Antibody Fv variants against XisI

The target was the XisI protein from the Terrabacteria group: MERINYSELIQKILKGHLANDLNDTEVQLICDPKEHHYLIINLGWKEAEYQRVYGCIIHIDIKDNKIWIQRDFTEVGIANELLAAGVPKQDIVLGFQAPYKRKFTEFAVG

The starting Fv, with heavy (HC) and light (LC) chains each numbered sequentially, was: VH: QVQLVQSGAEVKKPGASVKVSCKASGYTFLNGLINWMRQAPGQGLEWMGWIFPGNGSTTYADKFQGRVTFTLDTSISTAYMELSRLRSDDTAVYYCARDEVYSPPANAFDIWGQGTLVTVSS VL: DVVMTQSPLSLPVTLGQPASISCRSSQSLLDSNGNTYLHWYLQKPGQSPQLLIYEVSNRFSGVPDRFSGSGSGTDFTLKISRVEAEDVGVYYCMQGTYPPPTFGQGTKLEIK

A model of the two together, with the target as the first chain:
Amino acid sequence: MERINYSELIQKILKGHLANDLNDTEVQLICDPKEHHYLIINLGWKEAEYQRVYGCIIHIDIKDNKIWIQRDFTEVGIANELLAAGVPKQDIVLGFQAPYKRKFTEFAVG
Amino acid sequence: QVQLVQSGAEVKKPGASVKVSCKASGYTFLNGLINWMRQAPGQGLEWMGWIFPGNGSTTYADKFQGRVTFTLDTSISTAYMELSRLRSDDTAVYYCARDEVYSPPANAFDIWGQGTLVTVSS
Amino acid sequence: DVVMTQSPLSLPVTLGQPASISCRSSQSLLDSNGNTYLHWYLQKPGQSPQLLIYEVSNRFSGVPDRFSGSGSGTDFTLKISRVEAEDVGVYYCMQGTYPPPTFGQGTKLEIK
């Protein structure tokens, strides 16, 4: 395995997490391939417009040639999808984990 | 269903050792840290340390360093806590709990074992 | 170690009424990446603890929406909008921002 384009891989994975919304909310994929910010957010209104829904489900950055998983509310885990696609553990930072715990998981610290 | 099942209650004399088991099921054992806590009768929770089944790494709380050992048998998805040189003030319910590595909740104990009462009396 | 202080330690509540539990930390739980690992557990009588709220305000799976968490820095609050009989037990806050993880001393909620 010579080279993985991390930007393209992340966009492909995130597109696989999109779903058609059926109710008052929608899921948006937001990609900035120039500055390497990749997000899925859920937003809308719930219960006859009484309750604003706004939240980030997935947030991934590319920083110093490493993939930072800043937020991941998926059941499968974005890190597991990246590993299955051949990304080495040392190129993945579990940004949602406290820094002192990252070293125990053999992923990159930063 | 994700669960942690612990071994049964134990009665020990001062100076003995106890080994509590914690069997995981319903998830990939290698993917979560196993934390150990204890709770003396009528008291709060006290963290004893963790072990990561993914690589066997351990961290022990300072209070228990030198008396506690965490081990694994990954072939049966089981973690063990052994506490040596028992004293009467080690009487407590001992819990194992999972902390997920690859997804939230981060640094939280989302699944707990049922607890193991260890009584130390002469 | 980060000291976690809960108040009140005993909380008698009339069924159907709101309840509020405070948790303070000896130092800010906001880390350099903007994360706050403050969690709430309920230990019902005779049971092991169960996770209610993680990372200040996120309800864990299966937790009723009458439970909510809020706060920042050093001051945190767990609220129950309408107390039910099944809510009886001891509530613990816990911080995971700095090693070692540390718990509050617990708040015993009872129906009066």

Binding was never measured, and all structures and outcomes here are computed predictions.

The complex with HC W50E+N107Y and LC N33M+Y98L was predicted to be far looser than with the starting design. HC W50 had rested against target Y100, K101 and F104, and HC N107 had hydrogen-bonded to target K101, while both LC residues were peripheral. The variant could not be placed reliably. Disruption around target K101 was a plausible cause, but no substitution was tested alone.

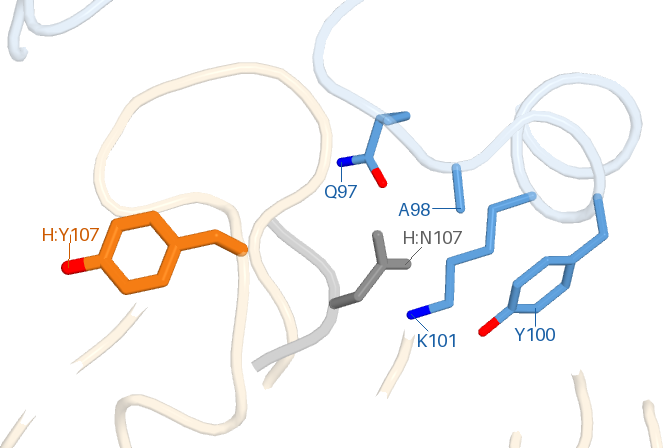
HC N107Y is overlaid on the earlier pose near target Q97, A98, Y100 and K101, with the old side chain gray, the new one orange and target residues blue. In every panel, a dashed line is a polar contact in that particular model; only those that persist from model to model count as bonds in the text.

The LC Y37F variant was modelled to be about as good a binder as the current lead, still the starting design. Removing the hydroxyl ended hydrogen bonding to the backbone of target F96 and A98, but the ring still lay against both and also met target Q97. This suggested that the ring mattered more than its hydroxyl. The tyrosine was retained.

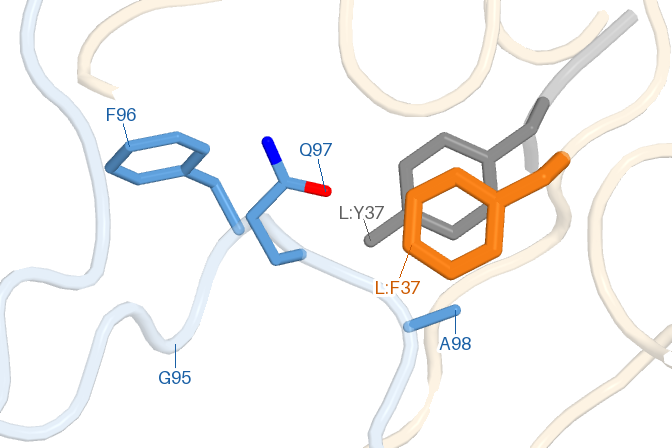
LC Y37F is shown beside target G95, F96, Q97 and A98.

With HC F52P+E100D and LC G96D+Y98F, the predicted grip on the target loosened. LC D96 formed a salt bridge with target K101, and LC position 98 stayed marginal. However, HC P52 lost target T105, HC D100 lost the backbone hydrogen bond to target Q97, and HC N55 and N107 lost hydrogen bonds to target F104 and K101, respectively. These losses may have outweighed the new charge pair, and the set was dropped.

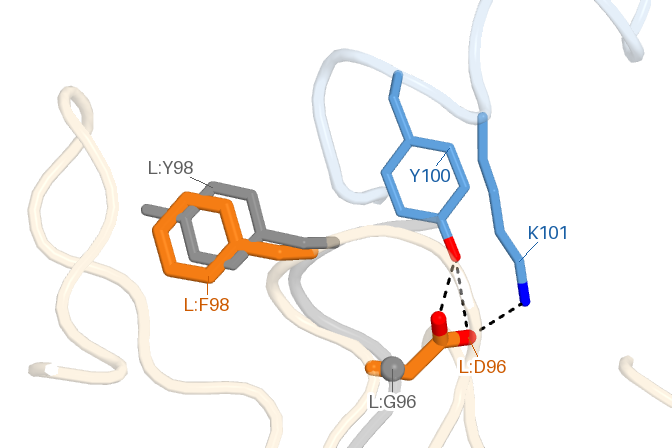
LC G96D+Y98F is shown with target Y100 and K101.

The complex bearing HC P104Q was predicted to be tighter than with the current lead. Proline had touched target D72 and F73. Glutamine lay against target R71, F73 and F96 and hydrogen-bonded to the backbone of target D72 through both its main chain and its side chain. Proline cannot donate hydrogen bonds, so satisfying this stretch of target backbone probably helped. This variant became the current lead.

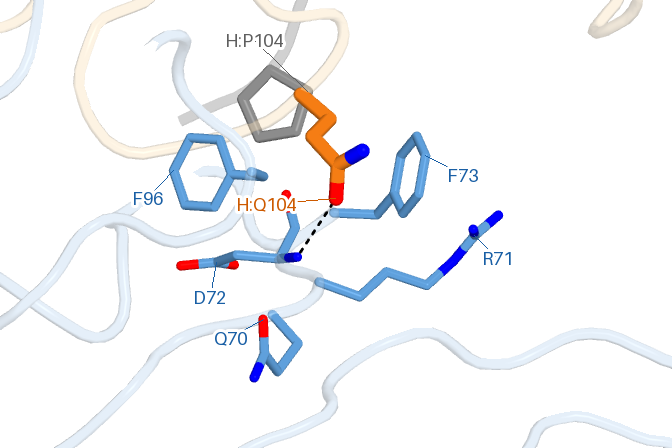
HC P104Q is shown among target Q70, R71, D72, F73 and F96.

The LC S32L variant was expected to bind about as well as the current lead. Serine had only grazed target P99, and leucine found no lasting contact, so its larger hydrophobic surface apparently had nothing to cover. It was not kept.

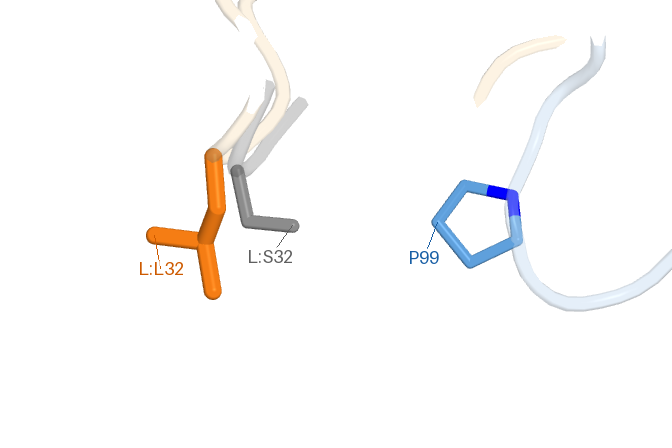
LC S32L is shown near target P99.

The modelled grip of the HC N55V variant loosened. In the current lead, asparagine had lightly touched target F104, T105 and E106. Valine settled against target E106, while HC L33, F52 and S57 all lost contact with target F104. A branched, nonpolar residue beside a glutamate may have shifted the loop away from that ring. Asparagine stayed.

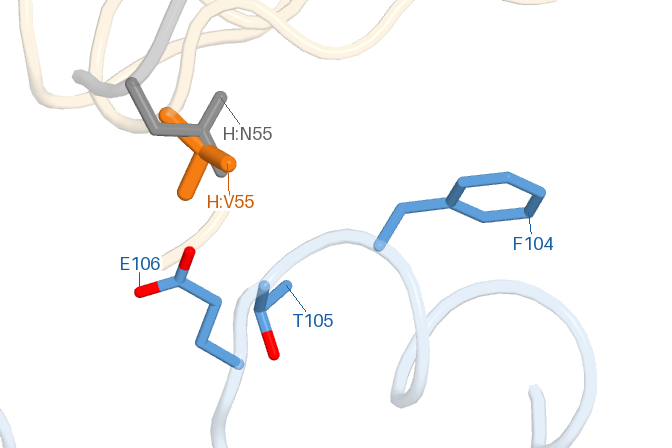
HC N55V is shown with target F104, T105 and E106.

With HC S57W, the computed complex was looser than with the current lead. Tryptophan met target F104, as serine had, but HC L33, F52 and Y102 lost their respective contacts with target F104, T105 and A79. The bulky indole seemed to unsettle existing packing without finding a new partner, and it was discarded.

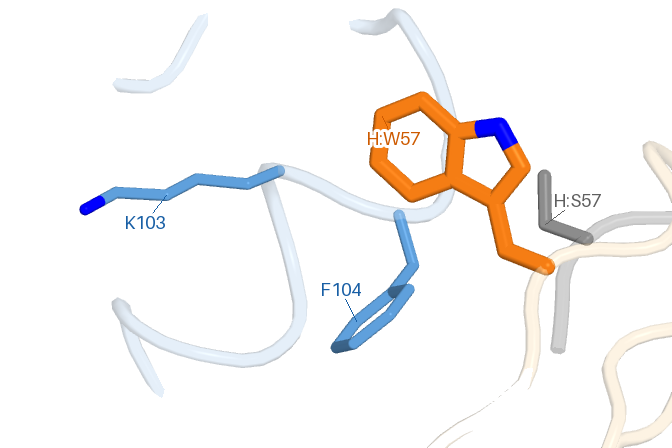
HC S57W is shown beside target K103 and F104.

The HC D99Y variant was predicted to be a worse binder than the current lead. Aspartate had formed a salt bridge with target K101. Tyrosine touched and hydrogen-bonded to that lysine, but a neutral group was probably a poor replacement for the countercharge. Hydrogen bonds from HC N107 to target Q97 and from LC Y37 to the backbone of target A98 also disappeared. Aspartate was retained.

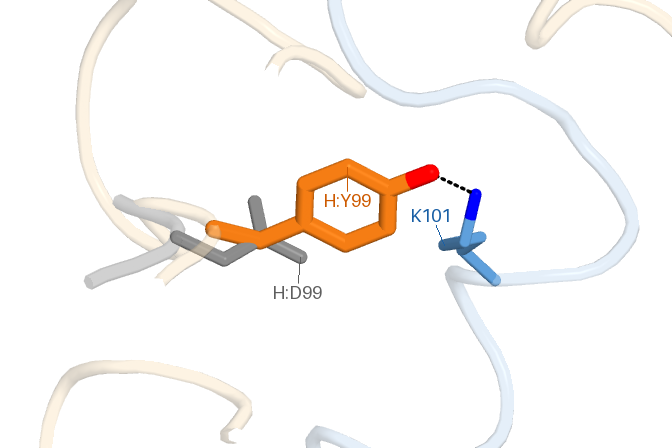
HC D99Y is shown with target K101.

The predicted grip of the HC S103V variant tightened. Serine had leaned on target D72 and hydrogen-bonded to the backbone of target T74, whereas valine only brushed target D72, T74 through G77, and F96. The contacts did not explain the gain. This variant, which also carried HC P104Q, became the current lead.

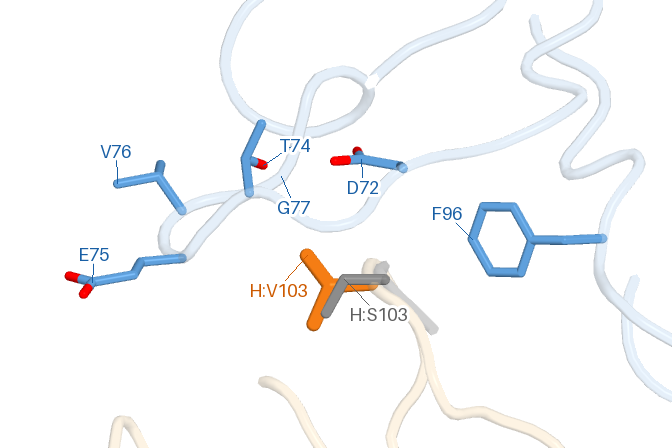
HC S103V is shown near target D72, T74 through G77, and F96.

The complex with HC F52Y+V103T and LC G96A+P99D was modelled as looser than with the current lead. Contacts hardly changed: HC Y52 still met target F104 and T105, HC T103 skimmed the same loop as valine, and both LC positions still engaged target Y100. Placing more polar groups in the interface may have carried a desolvation cost, but the contacts revealed no cause. None of the substitutions was carried forward from this variant.

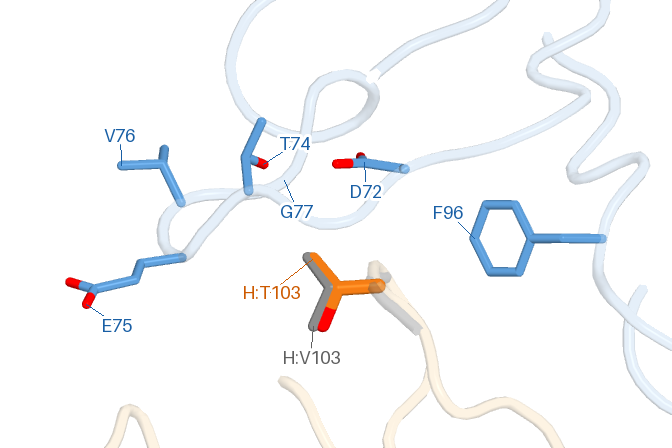
HC V103T is shown near target D72, T74 through G77, and F96.

The HC L33F+F52Y+G54E+A108N variant was predicted to be a better binder than the current lead. HC L33 had scarcely reached target K101, but phenylalanine spread across target K101, F104 and T105. HC E54 made a salt bridge with target K89, where glycine had had no partner. HC Y52 kept target T105 but gave up F104, and HC position 108 remained out of contact. Nearby, HC N107 gained hydrogen bonds to the backbone of target F96 and A98. Broader packing and the new charge pair were plausible contributors, though neither was isolated. The whole set entered the current lead.

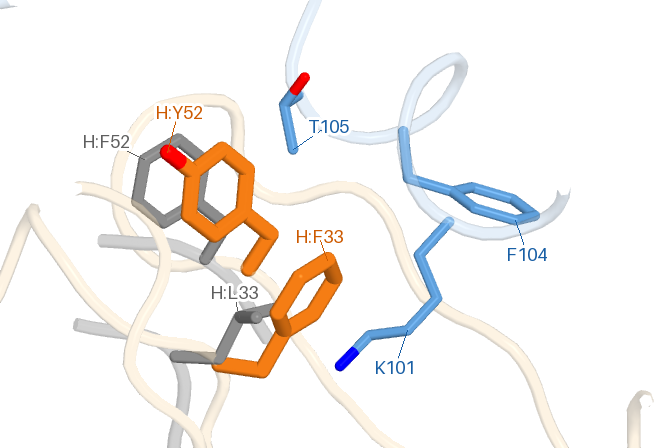
HC L33F+F52Y is shown with target K101, F104 and T105.

With HC Y52Q+D99F and LC Y98L+P101R, the computed grip loosened sharply. No reliable binding geometry emerged, so the new contacts were unknown. The substitutions removed the ring against target T105 and the countercharge for target K101, and replaced LC residues at the fringe of target Y100. Losing the salt bridge probably contributed, as with HC D99Y, and the added arginine may have repelled the same lysine. The set was dropped.

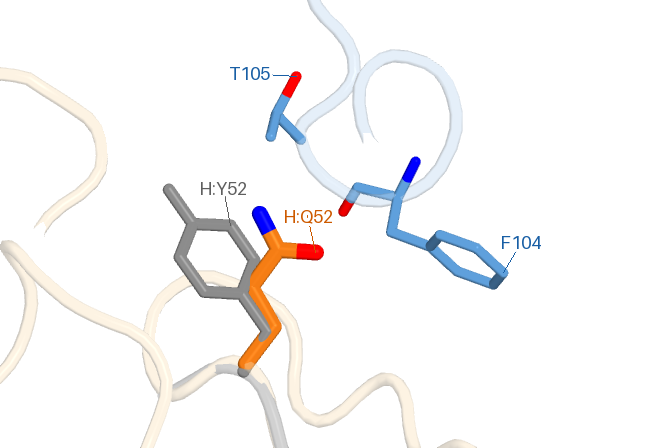
HC Y52Q is overlaid on the earlier pose beside target F104 and T105.

The complex bearing HC P105L and LC N33Q+Y37L+T97F was predicted to be far looser than with the current lead. HC L105 lost the contact that proline had made with target F73. LC L37 still touched target A98 but no longer hydrogen-bonded to the backbone of target F96, and HC E100 lost its backbone bond to target Q97. A new hydrogen bond from LC Q33 to target R102 and contact between LC F97 and target P99 apparently could not compensate. No single substitution could be blamed, and none was kept.

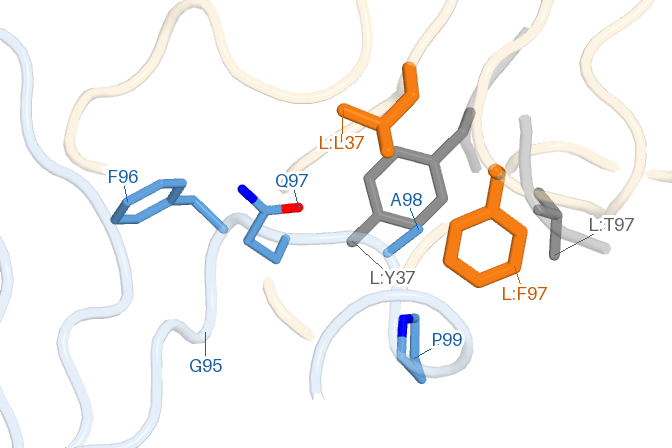
LC Y37L+T97F is shown along target G95 through P99.

The modelled grip of the HC V103Y variant loosened. Tyrosine pressed against target D72, E75 and G77, which valine had only skimmed, so more contact did not mean better predicted binding. Since valine also outperformed serine, this position may suit a compact, nonpolar side chain. Valine stayed.

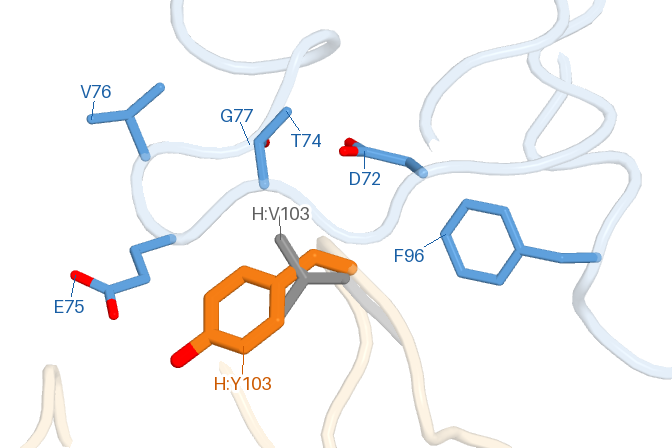
HC V103Y is shown near target D72, T74 through G77, and F96.

The best design overall carried HC L33F+F52Y+G54E+S103V+P104Q+A108N with an unchanged LC. It had a confidently modelled interface and was predicted to bind far better than the starting Fv. Its sequence was: VH: QVQLVQSGAEVKKPGASVKVSCKASGYTFLNGFINWMRQAPGQGLEWMGWIYPENGSTTYADKFQGRVTFTLDTSISTAYMELSRLRSDDTAVYYCARDEVYVQPANNFDIWGQGTLVTVSS VL: DVVMTQSPLSLPVTLGQPASISCRSSQSLLDSNGNTYLHWYLQKPGQSPQLLIYEVSNRFSGVPDRFSGSGSGTDFTLKISRVEAEDVGVYYCMQGTYPPPTFGQGTKLEIK

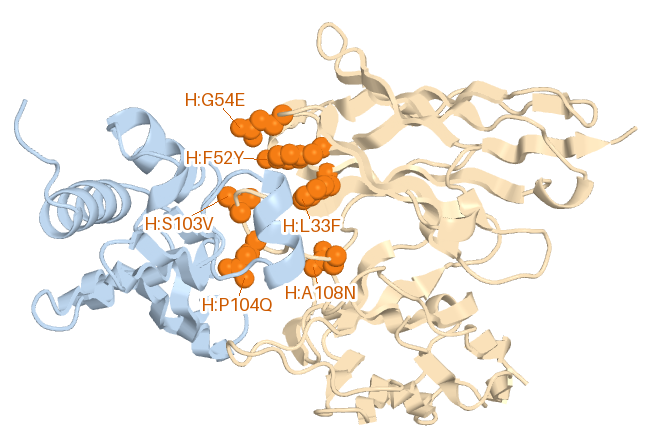
The final complex is shown with the target pale blue, the binder pale orange and side chains that differ from the start as orange spheres.

The predictions favored aromatic residues at HC 33, 50 and 52 against the target helix bearing Y100, K101, F104 and T105, with HC D99 supplying a negative charge for target K101. HC E54 paired with target K89, although it, like HC F33, was only tested in combination. Along target R71 through G77, they favored a hydrogen-bonding glutamine at HC 104 and a compact valine at HC 103, with HC P105 resting on target F73. Target F96 through A98 was held by the backbone of HC E100 and V101, by the polar HC N107, and by a ring at LC 37, where tyrosine and phenylalanine served about equally. The predictions argued against removing the charge at HC 99, placing large aromatics at HC 57 or 103, and exchanging the polar HC N55 for valine.